Nanobody Mutants Against a HAD Family Hydrolase

The target is a HAD family hydrolase from Hyphomicrobiales, with this sequence: MAEFDCIIFDCDGVLVDSEILARRAMQSVFRQAGIEVTAEMVDSFVGMKFADILNGIEARTGQRIADDDHPRFWTETKALFTDHLRPVPGVVAFLEGSTIQRCVASSSDHERIRHSLGVTGLAEFFEPGAIFSSHDVTRGKPEPDLVLHAARTMGADPARCLVIEDSRFGVMGAKAAGMAAYGFLGGAHLLANSGDALREAGADFVARSYEEIAAFMAG

The starting nanobody has this sequence: QLQLVESGGGLVQPGGSLRLSCEASGFAVSELIMYWYRQAPGKQRELVAFIYPSGSTYYADSVKGRFTISRDNAKNTVYLQMNSLRPEDTAIYYCVTDGVERRRAVTYWGKGTPVTVSS

This is the structural model for those sequences.
């Protein structure tokens, strides 16, 4: 009998290799608005939903981008994703090799998730009803609300769910929900000590690749 | 503190209608996803419907087109309007939500309200 009944995938940095592109778009939009945002600042918000990111940047810079400029974040991100977004290495083989039901739980809104999965060819691996967004809940990561909702909708017991996440916030949410959490280090911009942060957040295993995840699950 | 109280169940003939109510206290129903579950005799609990904070709704295939979930934020109450009832809708119906206590997820269940569909 399989250890897990459902695998809940984060999207950015886990399914799609989006972190550099999203960071570049975000910095560009802020710069055009006269707000200096470093790569380090953007990276500290990985796994949070848009409104929480804006609040965090305002807390650090004392500045807040005008509401009229908010649509430019998606406009610029979408253009970069259309031209450059790729699946995370190894994810297609992992999805093809697994018989466990699966879903997506992301801090991005539904339009961004669908675009990301569409342009990378990953949409075919997920039923339309298996896509969950923090924009559907009041409290985003690190709260457990999103992954609990995903498990309920998929008909899975949280104790038999696996969350694959590249951020401490997502790992914290999974553990608060009573789920297993694998920290994923396959993203291009993770710091050398990022595995420690994921373990400290409660990750049950930390993998550098999907091959490592598959080997750990088999053995 | 956080409580869910269902009401409105009863005996109804096939084809009839009932409206279930779930009155919440300790939180605002507009802030959480609110679920209706049911459990028929001898069966596992099953998800029937839910409503997002945005007001968007979901229905299980077995009840689509016959049941409607809604809420009244001023009364802090969630409803399940059940139309065209069938004997297989016979179950105890539960209002459900998830919260967090001391950094852990906690599921809150109402006491349930029984619905019997019988000729």
């Amino acid at each position: 009998m399989a250890e897990f009944d459902c695998i809940i995938f984060d999207c950015d940095g886990v399914l799609v290799d989006s972190e550099i592109l999203a960071r570049r778009a975000m910095q560009s939009v802020f710069r055009q608005a006269g707000i200096e945002v470093t790569a380090e600042m953007v990276d500290s918000f990985v796994g949070m939903k848009f409104a929480d990111i804006l609040n965090g940047i305002e807390a650090r810079t004392g500045q807040r981008i005008a509401d009229d400029d908010h649509p430019r974040f998606w406009t610029e991100t979408k253009a970069l994703f259309t031209d450059h977004l790729r699946p995370v290495p190894g994810v297609v083989a992992f999805l093809e090799g697994s018989t466990i039901q699966r879903c997506v739980a992301s801090s991005s809104d539904h339009e961004r998730i669908r675009h990301s999965l569409g342009v990378t060819g990953l949409a075919e691996f997920f039923e339309p009803g298996a896509i969950f967004s923090s924009h559907d809940v009041t409290r985003g990561k690190p709260e457990p609300d999103l992954v609990l909702h995903a498990a309920r909708t998929m008909g899975a017991d949280p104790a038999r769910c696996l969350v694959i996440e590249d951020s401490r916030f997502g790992v914290m949410g999974a553990k608060a929900a009573g789920m297993a959490a694998y920290g994923f280090l396959g993203g291009a911009h993770l710091l050398a000590n990022s595995g420690d942060a994921l373990r400290e957040a409660g990750a049950d295993f930390v993998a550098r690749s999907y091959e490592e995840i598959a080997a750990f699950m088999a053995g | 503190q956080l409580q869910l109280v269902e009401s409105g169940g009863g005996l109804v003939q096939p084809g009839g209608s009932l409206r279930l109510s779930c009155e919440a206290s300790g939180f605002a129903v507009s802030e959480l996803i609110m679920y209706w579950y049911r459990q028929a005799p001898g069966k596992q609990r099953e998800l029937v419907a839910f409503i997002y904070p945005s007001g968007s709704t979901y229905y299980a295939d077995s009840v689509k087109g016959r049941f409607t979930i809604s809420r009244d934020n001023a009364k802090n109450t969630v409803y399940l309007q059940m139309n065209s009832l069938r004997p297989e809708d016979t179950a105890i119906y539960y209002c459900v939500t998830d919260g967090v206590e001391r950094r852990r997820a906690v599921t809150y269940w109402g006491k349930g309200t029984p619905v019997t569909v019988s000729s």

The site on the target comprises Asp136, Pro144, Leu148, His149, Arg152, Thr153, Lys175, Ala176 and Ala177 in helices, and Val137, Thr138, Arg139 and Glu143 in loops. Numbering is sequential along each chain, without an antibody scheme. All structures and binding outcomes here are computed, and none comes from an experiment. Each mutant is made from, and compared with, the best design so far, called the current lead.

1. Problem: The binder's Tyr52, in CDR2, rests against the target's Asp136 and His149 and hydrogen bonds to the latter. What does Tyr52 to Phe do? Solution: It is predicted to diminish binding greatly, and no reliable pose emerges. Phenylalanine lacks only the hydroxyl, so that hydrogen bond probably matters.

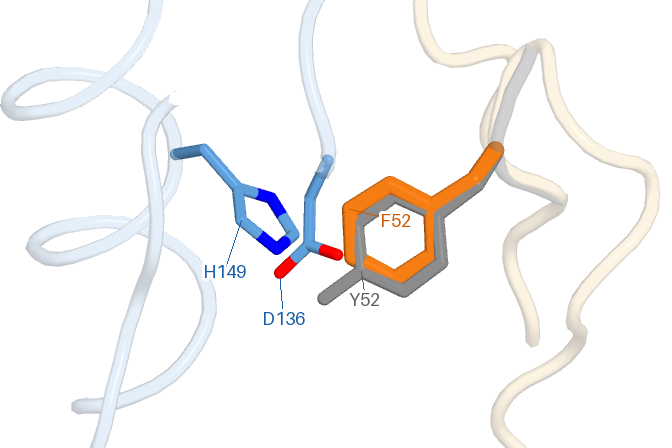
Tyr52 to Phe is laid onto the earlier design's pose, with the old side chain gray, the new one orange, and target Asp136 and His149 blue. Here and below, any dashes link polar atoms that lie close in one sampled model; the text follows the consensus of the predictions, so the two can differ.

2. Problem: In CDR3, Ala105 touches target Leu148 and forms a backbone-to-backbone hydrogen bond with target Ala176. How does Ala105 to Tyr fare? Solution: Predicted affinity is far lower. The binder's placement becomes uncertain, perhaps because a ring cannot fit where the backbones come so close.

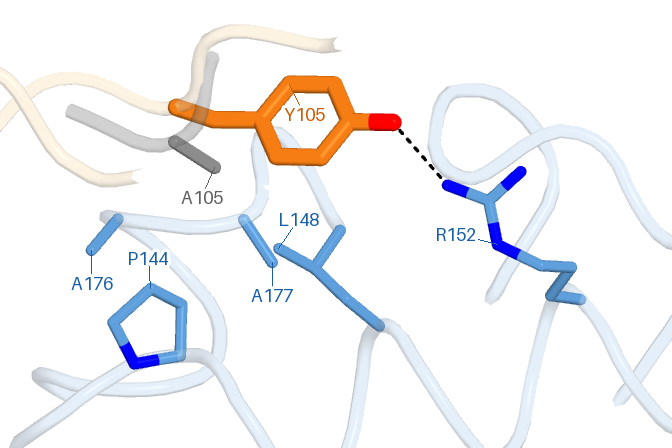
Ala105 to Tyr is shown with target Pro144, Leu148, Arg152, Ala176 and Ala177.

3. Problem: What about Ala105 to Phe, at the same spot beside target Leu148 and Ala176? Solution: This too is predicted to diminish binding sharply, with no dependable pose. Both rings fare badly, which points to bulk rather than the hydroxyl.

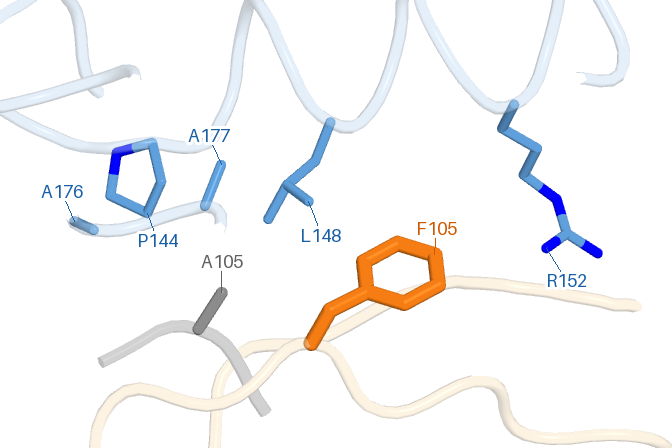
Ala105 to Phe is shown with target Pro144, Leu148, Arg152, Ala176 and Ala177.

4. Problem: Pro53 in CDR2 only grazes target Asp136 and Thr138. What follows from Pro53 to Ala? Solution: The mutant has much lower predicted affinity and no settled pose. Such light contacts do not explain the loss, but proline's rigidity may hold the neighboring Tyr52 in place.

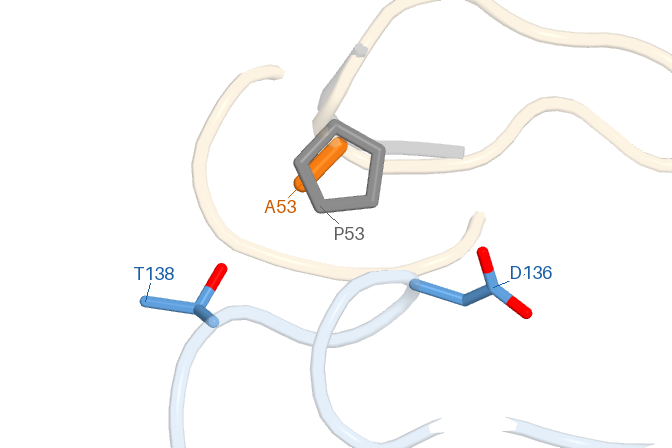
Pro53 to Ala appears with target Asp136 and Thr138.

5. Problem: Arg103 in CDR3 just brushes target Ala176. What does Arg103 to Gly bring? Solution: It is predicted to boost binding greatly, and this mutant becomes the current lead. Gly103 makes the same faint contact, so the cause is unclear. Glycine may let the loop bend more comfortably, or the swap may remove an unfavorable positive charge.

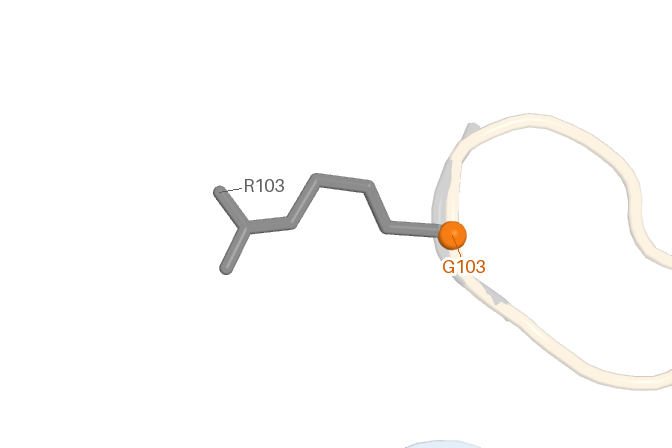
Arg103 to Gly is shown, with no target residue near enough to draw.

6. Problem: Ile33 in CDR1 lies against target His149. How does Ile33 to Leu compare? Solution: Predicted affinity is lower. Leu33 still meets His149, and binder Asp98 picks up a contact with target Leu148. Neither accounts for the drop, though isoleucine's branching may fit the space better.

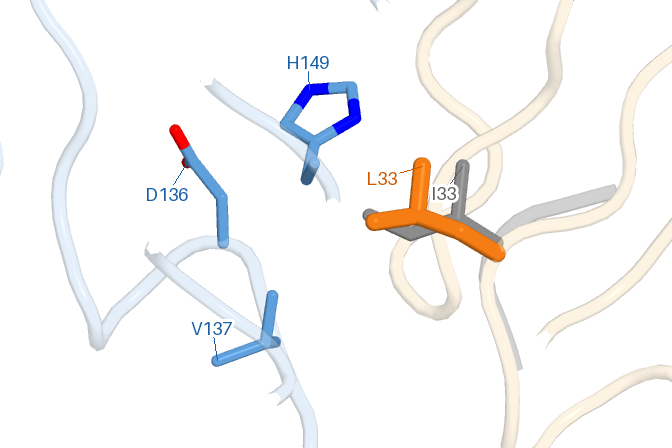
Ile33 to Leu appears with target Asp136, Val137 and His149.

7. Problem: Glu31 in CDR1 hydrogen bonds through its backbone to target Thr138. What happens with Glu31 to Asn? Solution: The swap is predicted to diminish binding. The backbone bond survives, and binder Asp98 again gains contact with target Leu148. One possible cause is the loss of a longer-range attraction between glutamate and target Arg139.

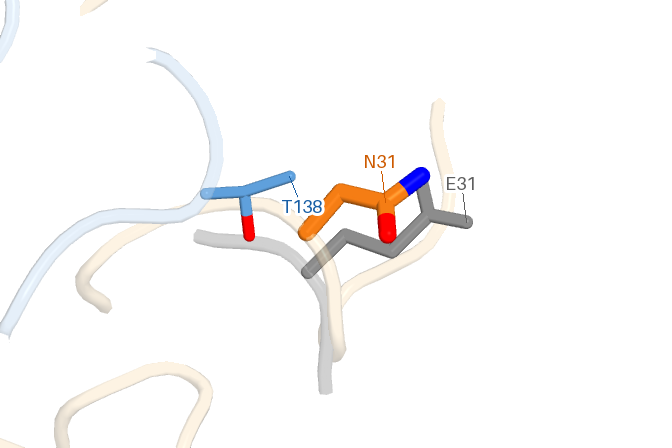
Glu31 to Asn is drawn with target Thr138.

8. Problem: Tyr58 in CDR2 has no lasting contact with the target. What is the effect of Tyr58 to Asn? Solution: Predicted affinity is higher, and the current lead now carries both Gly103 and Asn58. The asparagine makes no lasting contact either, so the benefit is presumably indirect, perhaps through the shape of CDR2.

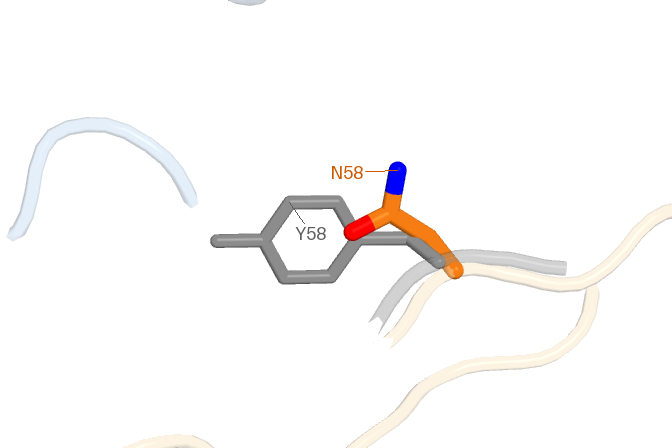
Tyr58 to Asn is shown, with no target residue within drawing range.

9. Problem: In the current lead, Arg104 of CDR3 hydrogen bonds to the backbone of target Lys175. How does Arg104 to Asp fare? Solution: It is predicted to diminish binding. Asp104 loses the bond and only skims target Ala176. Its negative charge may be unwelcome near the backbone carbonyl oxygens of this stretch.

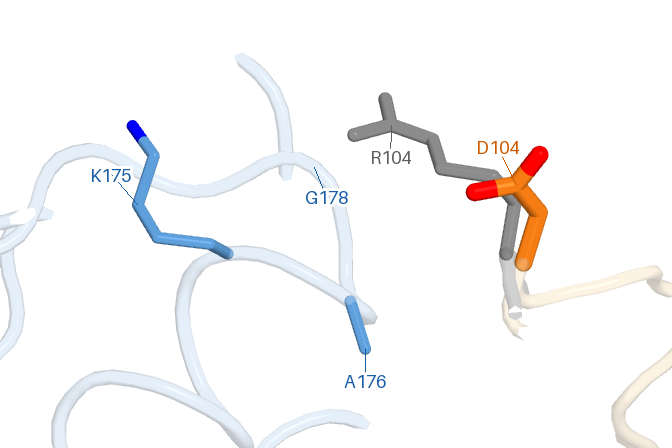
Arg104 to Asp appears with target Lys175, Ala176 and Gly178.

10. Problem: Phe50 in CDR2 presses against target His149. What comes of Phe50 to Gln? Solution: Predicted affinity is far lower, and the complex cannot be modelled reliably. A flexible, polar side chain probably cannot replace the broad surface that the ring offers the histidine.

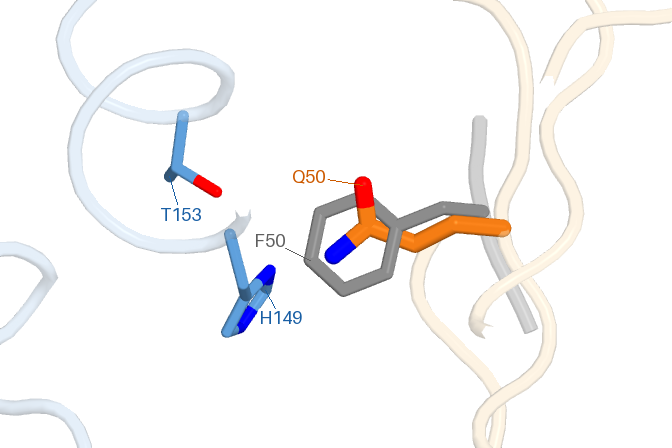
Phe50 to Gln is drawn with target His149 and Thr153.

11. Problem: Ala28 in CDR1 makes no consistent contact with the target. What does Ala28 to Thr do? Solution: Predicted affinity is essentially unchanged, and the current lead stays. Thr28 does not engage the target either, so there seems to be room for either small residue.

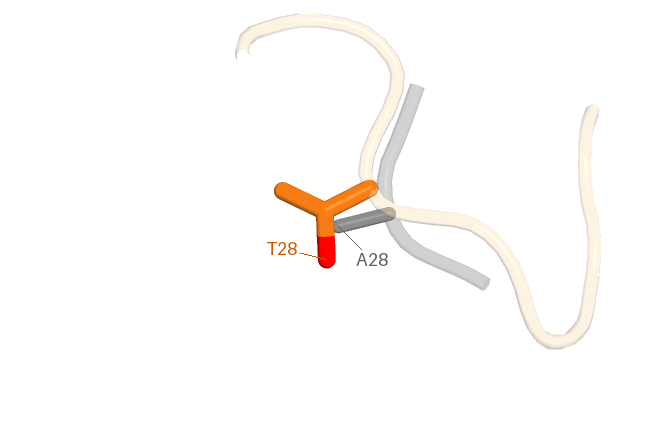
Ala28 to Thr is shown, with no target residue close enough to include.

12. Problem: Val100 in CDR3 sits against target Pro144. What results from Val100 to Leu? Solution: The mutant has lower predicted affinity. Leu100 keeps the contact, which leaves the loss unexplained, although the shorter valine may nest more neatly against the proline ring.

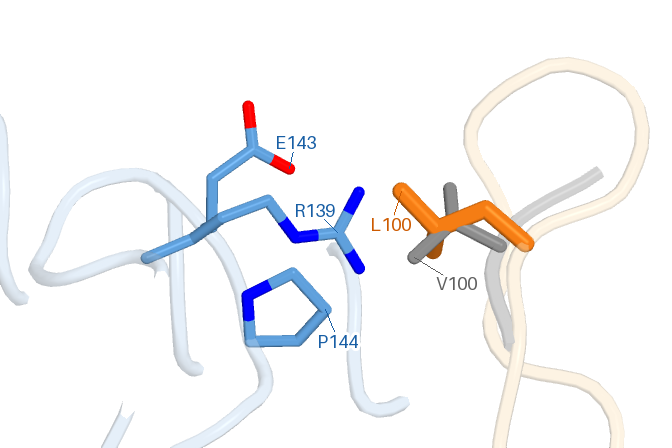
Val100 to Leu appears with target Arg139, Glu143 and Pro144.

13. Problem: Asp98 in CDR3 touches target Leu148 and forms a salt bridge with target Arg152. How does Asp98 to Leu turn out? Solution: The swap is predicted to diminish binding severely, leaving no trustworthy pose. Leucine has a similar shape but no charge, so it likely leaves the arginine without its partner.

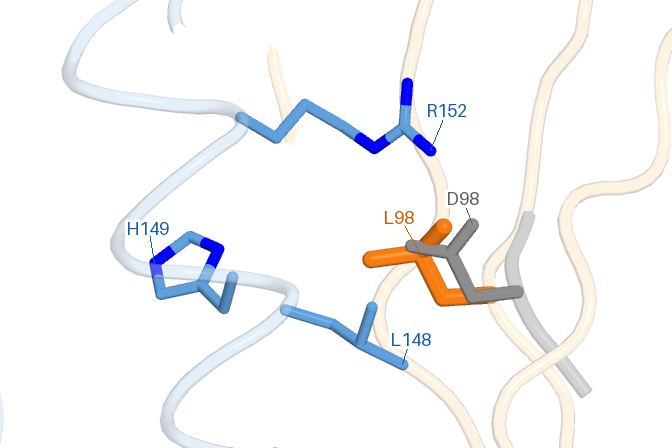
Asp98 to Leu is laid onto the earlier design's pose, with target Leu148, His149 and Arg152.

14. Problem: Binder Tyr52 contacts target Asp136 and hydrogen bonds to target His149. What happens with Tyr52 to Arg? Solution: Predicted affinity is much lower, with no clear placement of the binder. Arginine could in principle pair with the aspartate, but apparently cannot stand in for the ring and its hydroxyl.

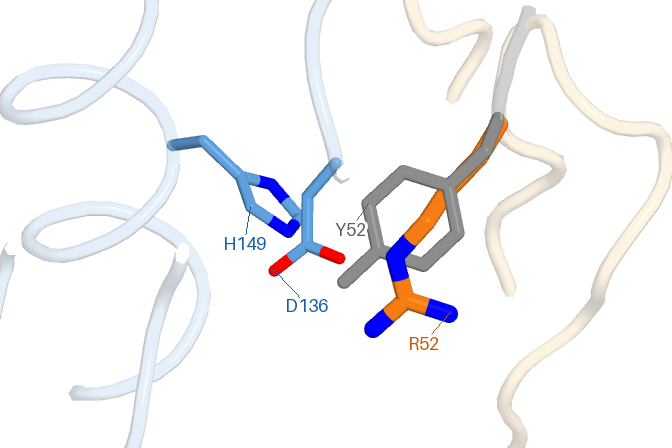
Tyr52 to Arg is drawn with target Asp136 and His149.

15. Problem: Binder Arg104 still bonds to the backbone of target Lys175. What about Arg104 to Gln? Solution: Predicted binding holds about level, and the current lead keeps arginine. Gln104 loses the bond and only lightly meets target Lys175 and Ala176. The bond thus seems dispensable, suggesting that aspartate's penalty comes from its charge or shorter reach.

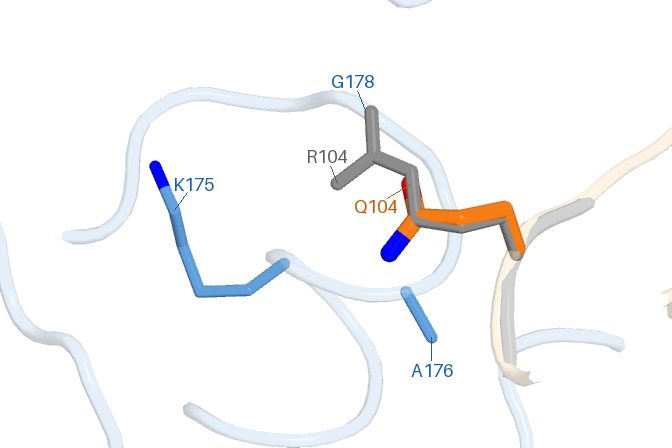
Arg104 to Gln appears with target Lys175, Ala176 and Gly178.

16. Problem: With binder Asp98 lying against target Leu148 and paired with target Arg152, what does Asp98 to Tyr do? Solution: It is predicted to diminish binding greatly, and no convincing pose appears. Like leucine, tyrosine removes the negative charge, the likely common cause, and its bulk may add crowding.

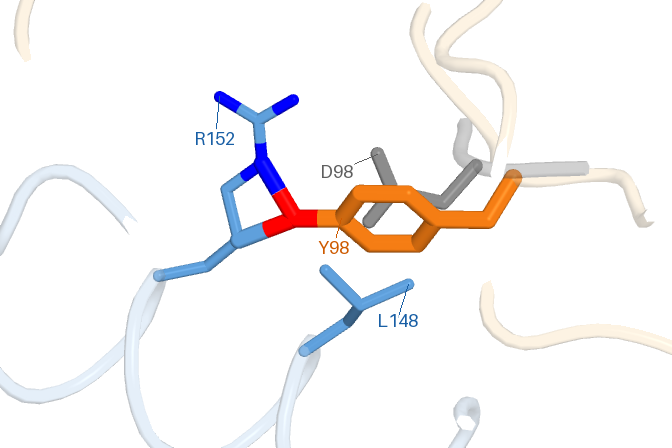
Asp98 to Tyr is shown with target Leu148 and Arg152.

17. Problem: The ring of binder Phe50 leans on target His149. How does Phe50 to Thr compare? Solution: Predicted affinity is far lower. Thr50 scarcely reaches the histidine. Together with the glutamine mutant, this suggests that the position needs a large nonpolar surface.

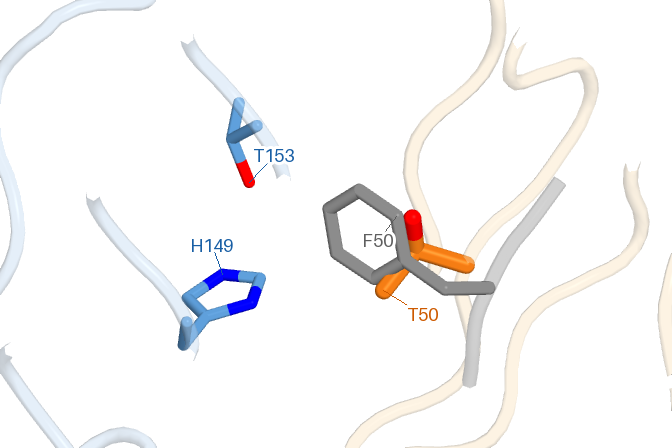
Phe50 to Thr is drawn with target His149 and Thr153.

18. Problem: What follows from Tyr52 to Asp, at the binder position that meets target Asp136 and bonds to target His149? Solution: The swap is predicted to diminish binding steeply, and the pose is left uncertain. Aspartate lacks the ring, is probably too short to keep the hydrogen bond, and may repel Asp136.

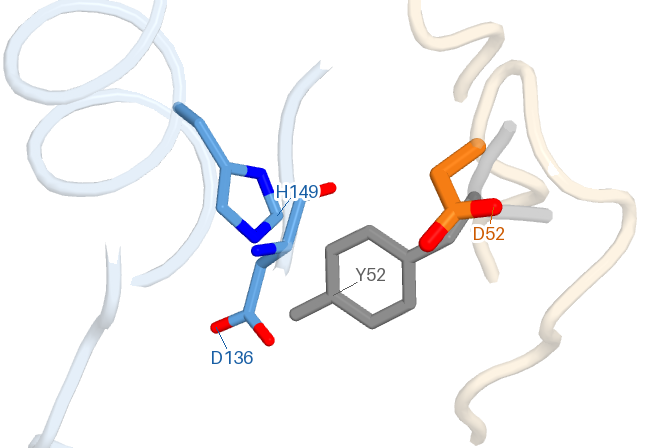
Tyr52 to Asp appears with target Asp136 and His149.

The best design overall carries Arg103 to Gly and Tyr58 to Asn. Its predicted affinity is far higher than that of the start, and its interface is modelled with confidence. Its sequence is: QLQLVESGGGLVQPGGSLRLSCEASGFAVSELIMYWYRQAPGKQRELVAFIYPSGSTNYADSVKGRFTISRDNAKNTVYLQMNSLRPEDTAIYYCVTDGVERGRAVTYWGKGTPVTVSS

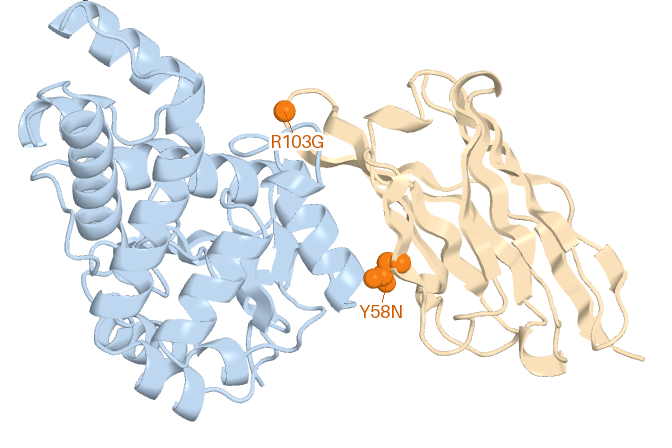
The whole final complex shows the target in pale blue and the binder in pale orange, with side chains that differ from the start as orange spheres.

What, then, does this target want from a binder? The predictions favor an interface built around its His149 and Arg152. Against His149, they favor a binder with tyrosine at 52, hydroxyl included, a phenylalanine ring at 50 and isoleucine at 33, with Pro53 kept alongside. Against Arg152, they favor the negative charge of Asp98. Binder Tyr35 hydrogen bonds to the histidine, and Tyr37 and Thr107 to the arginine, though no mutant tests these three.

Elsewhere on the binder, the predictions prefer compact side chains: Ala105 beside target Leu148 and Ala176, and Val100 on target Pro144. They also favor glutamate at 31, and glycine at 103 and asparagine at 58, even though these last two make little or no contact. Position 104 accepts arginine or glutamine, and position 28 alanine or threonine. The predictions argue against aspartate at 104, and most strongly against rings at 105 or giving up Phe50, Tyr52, Pro53 or Asp98.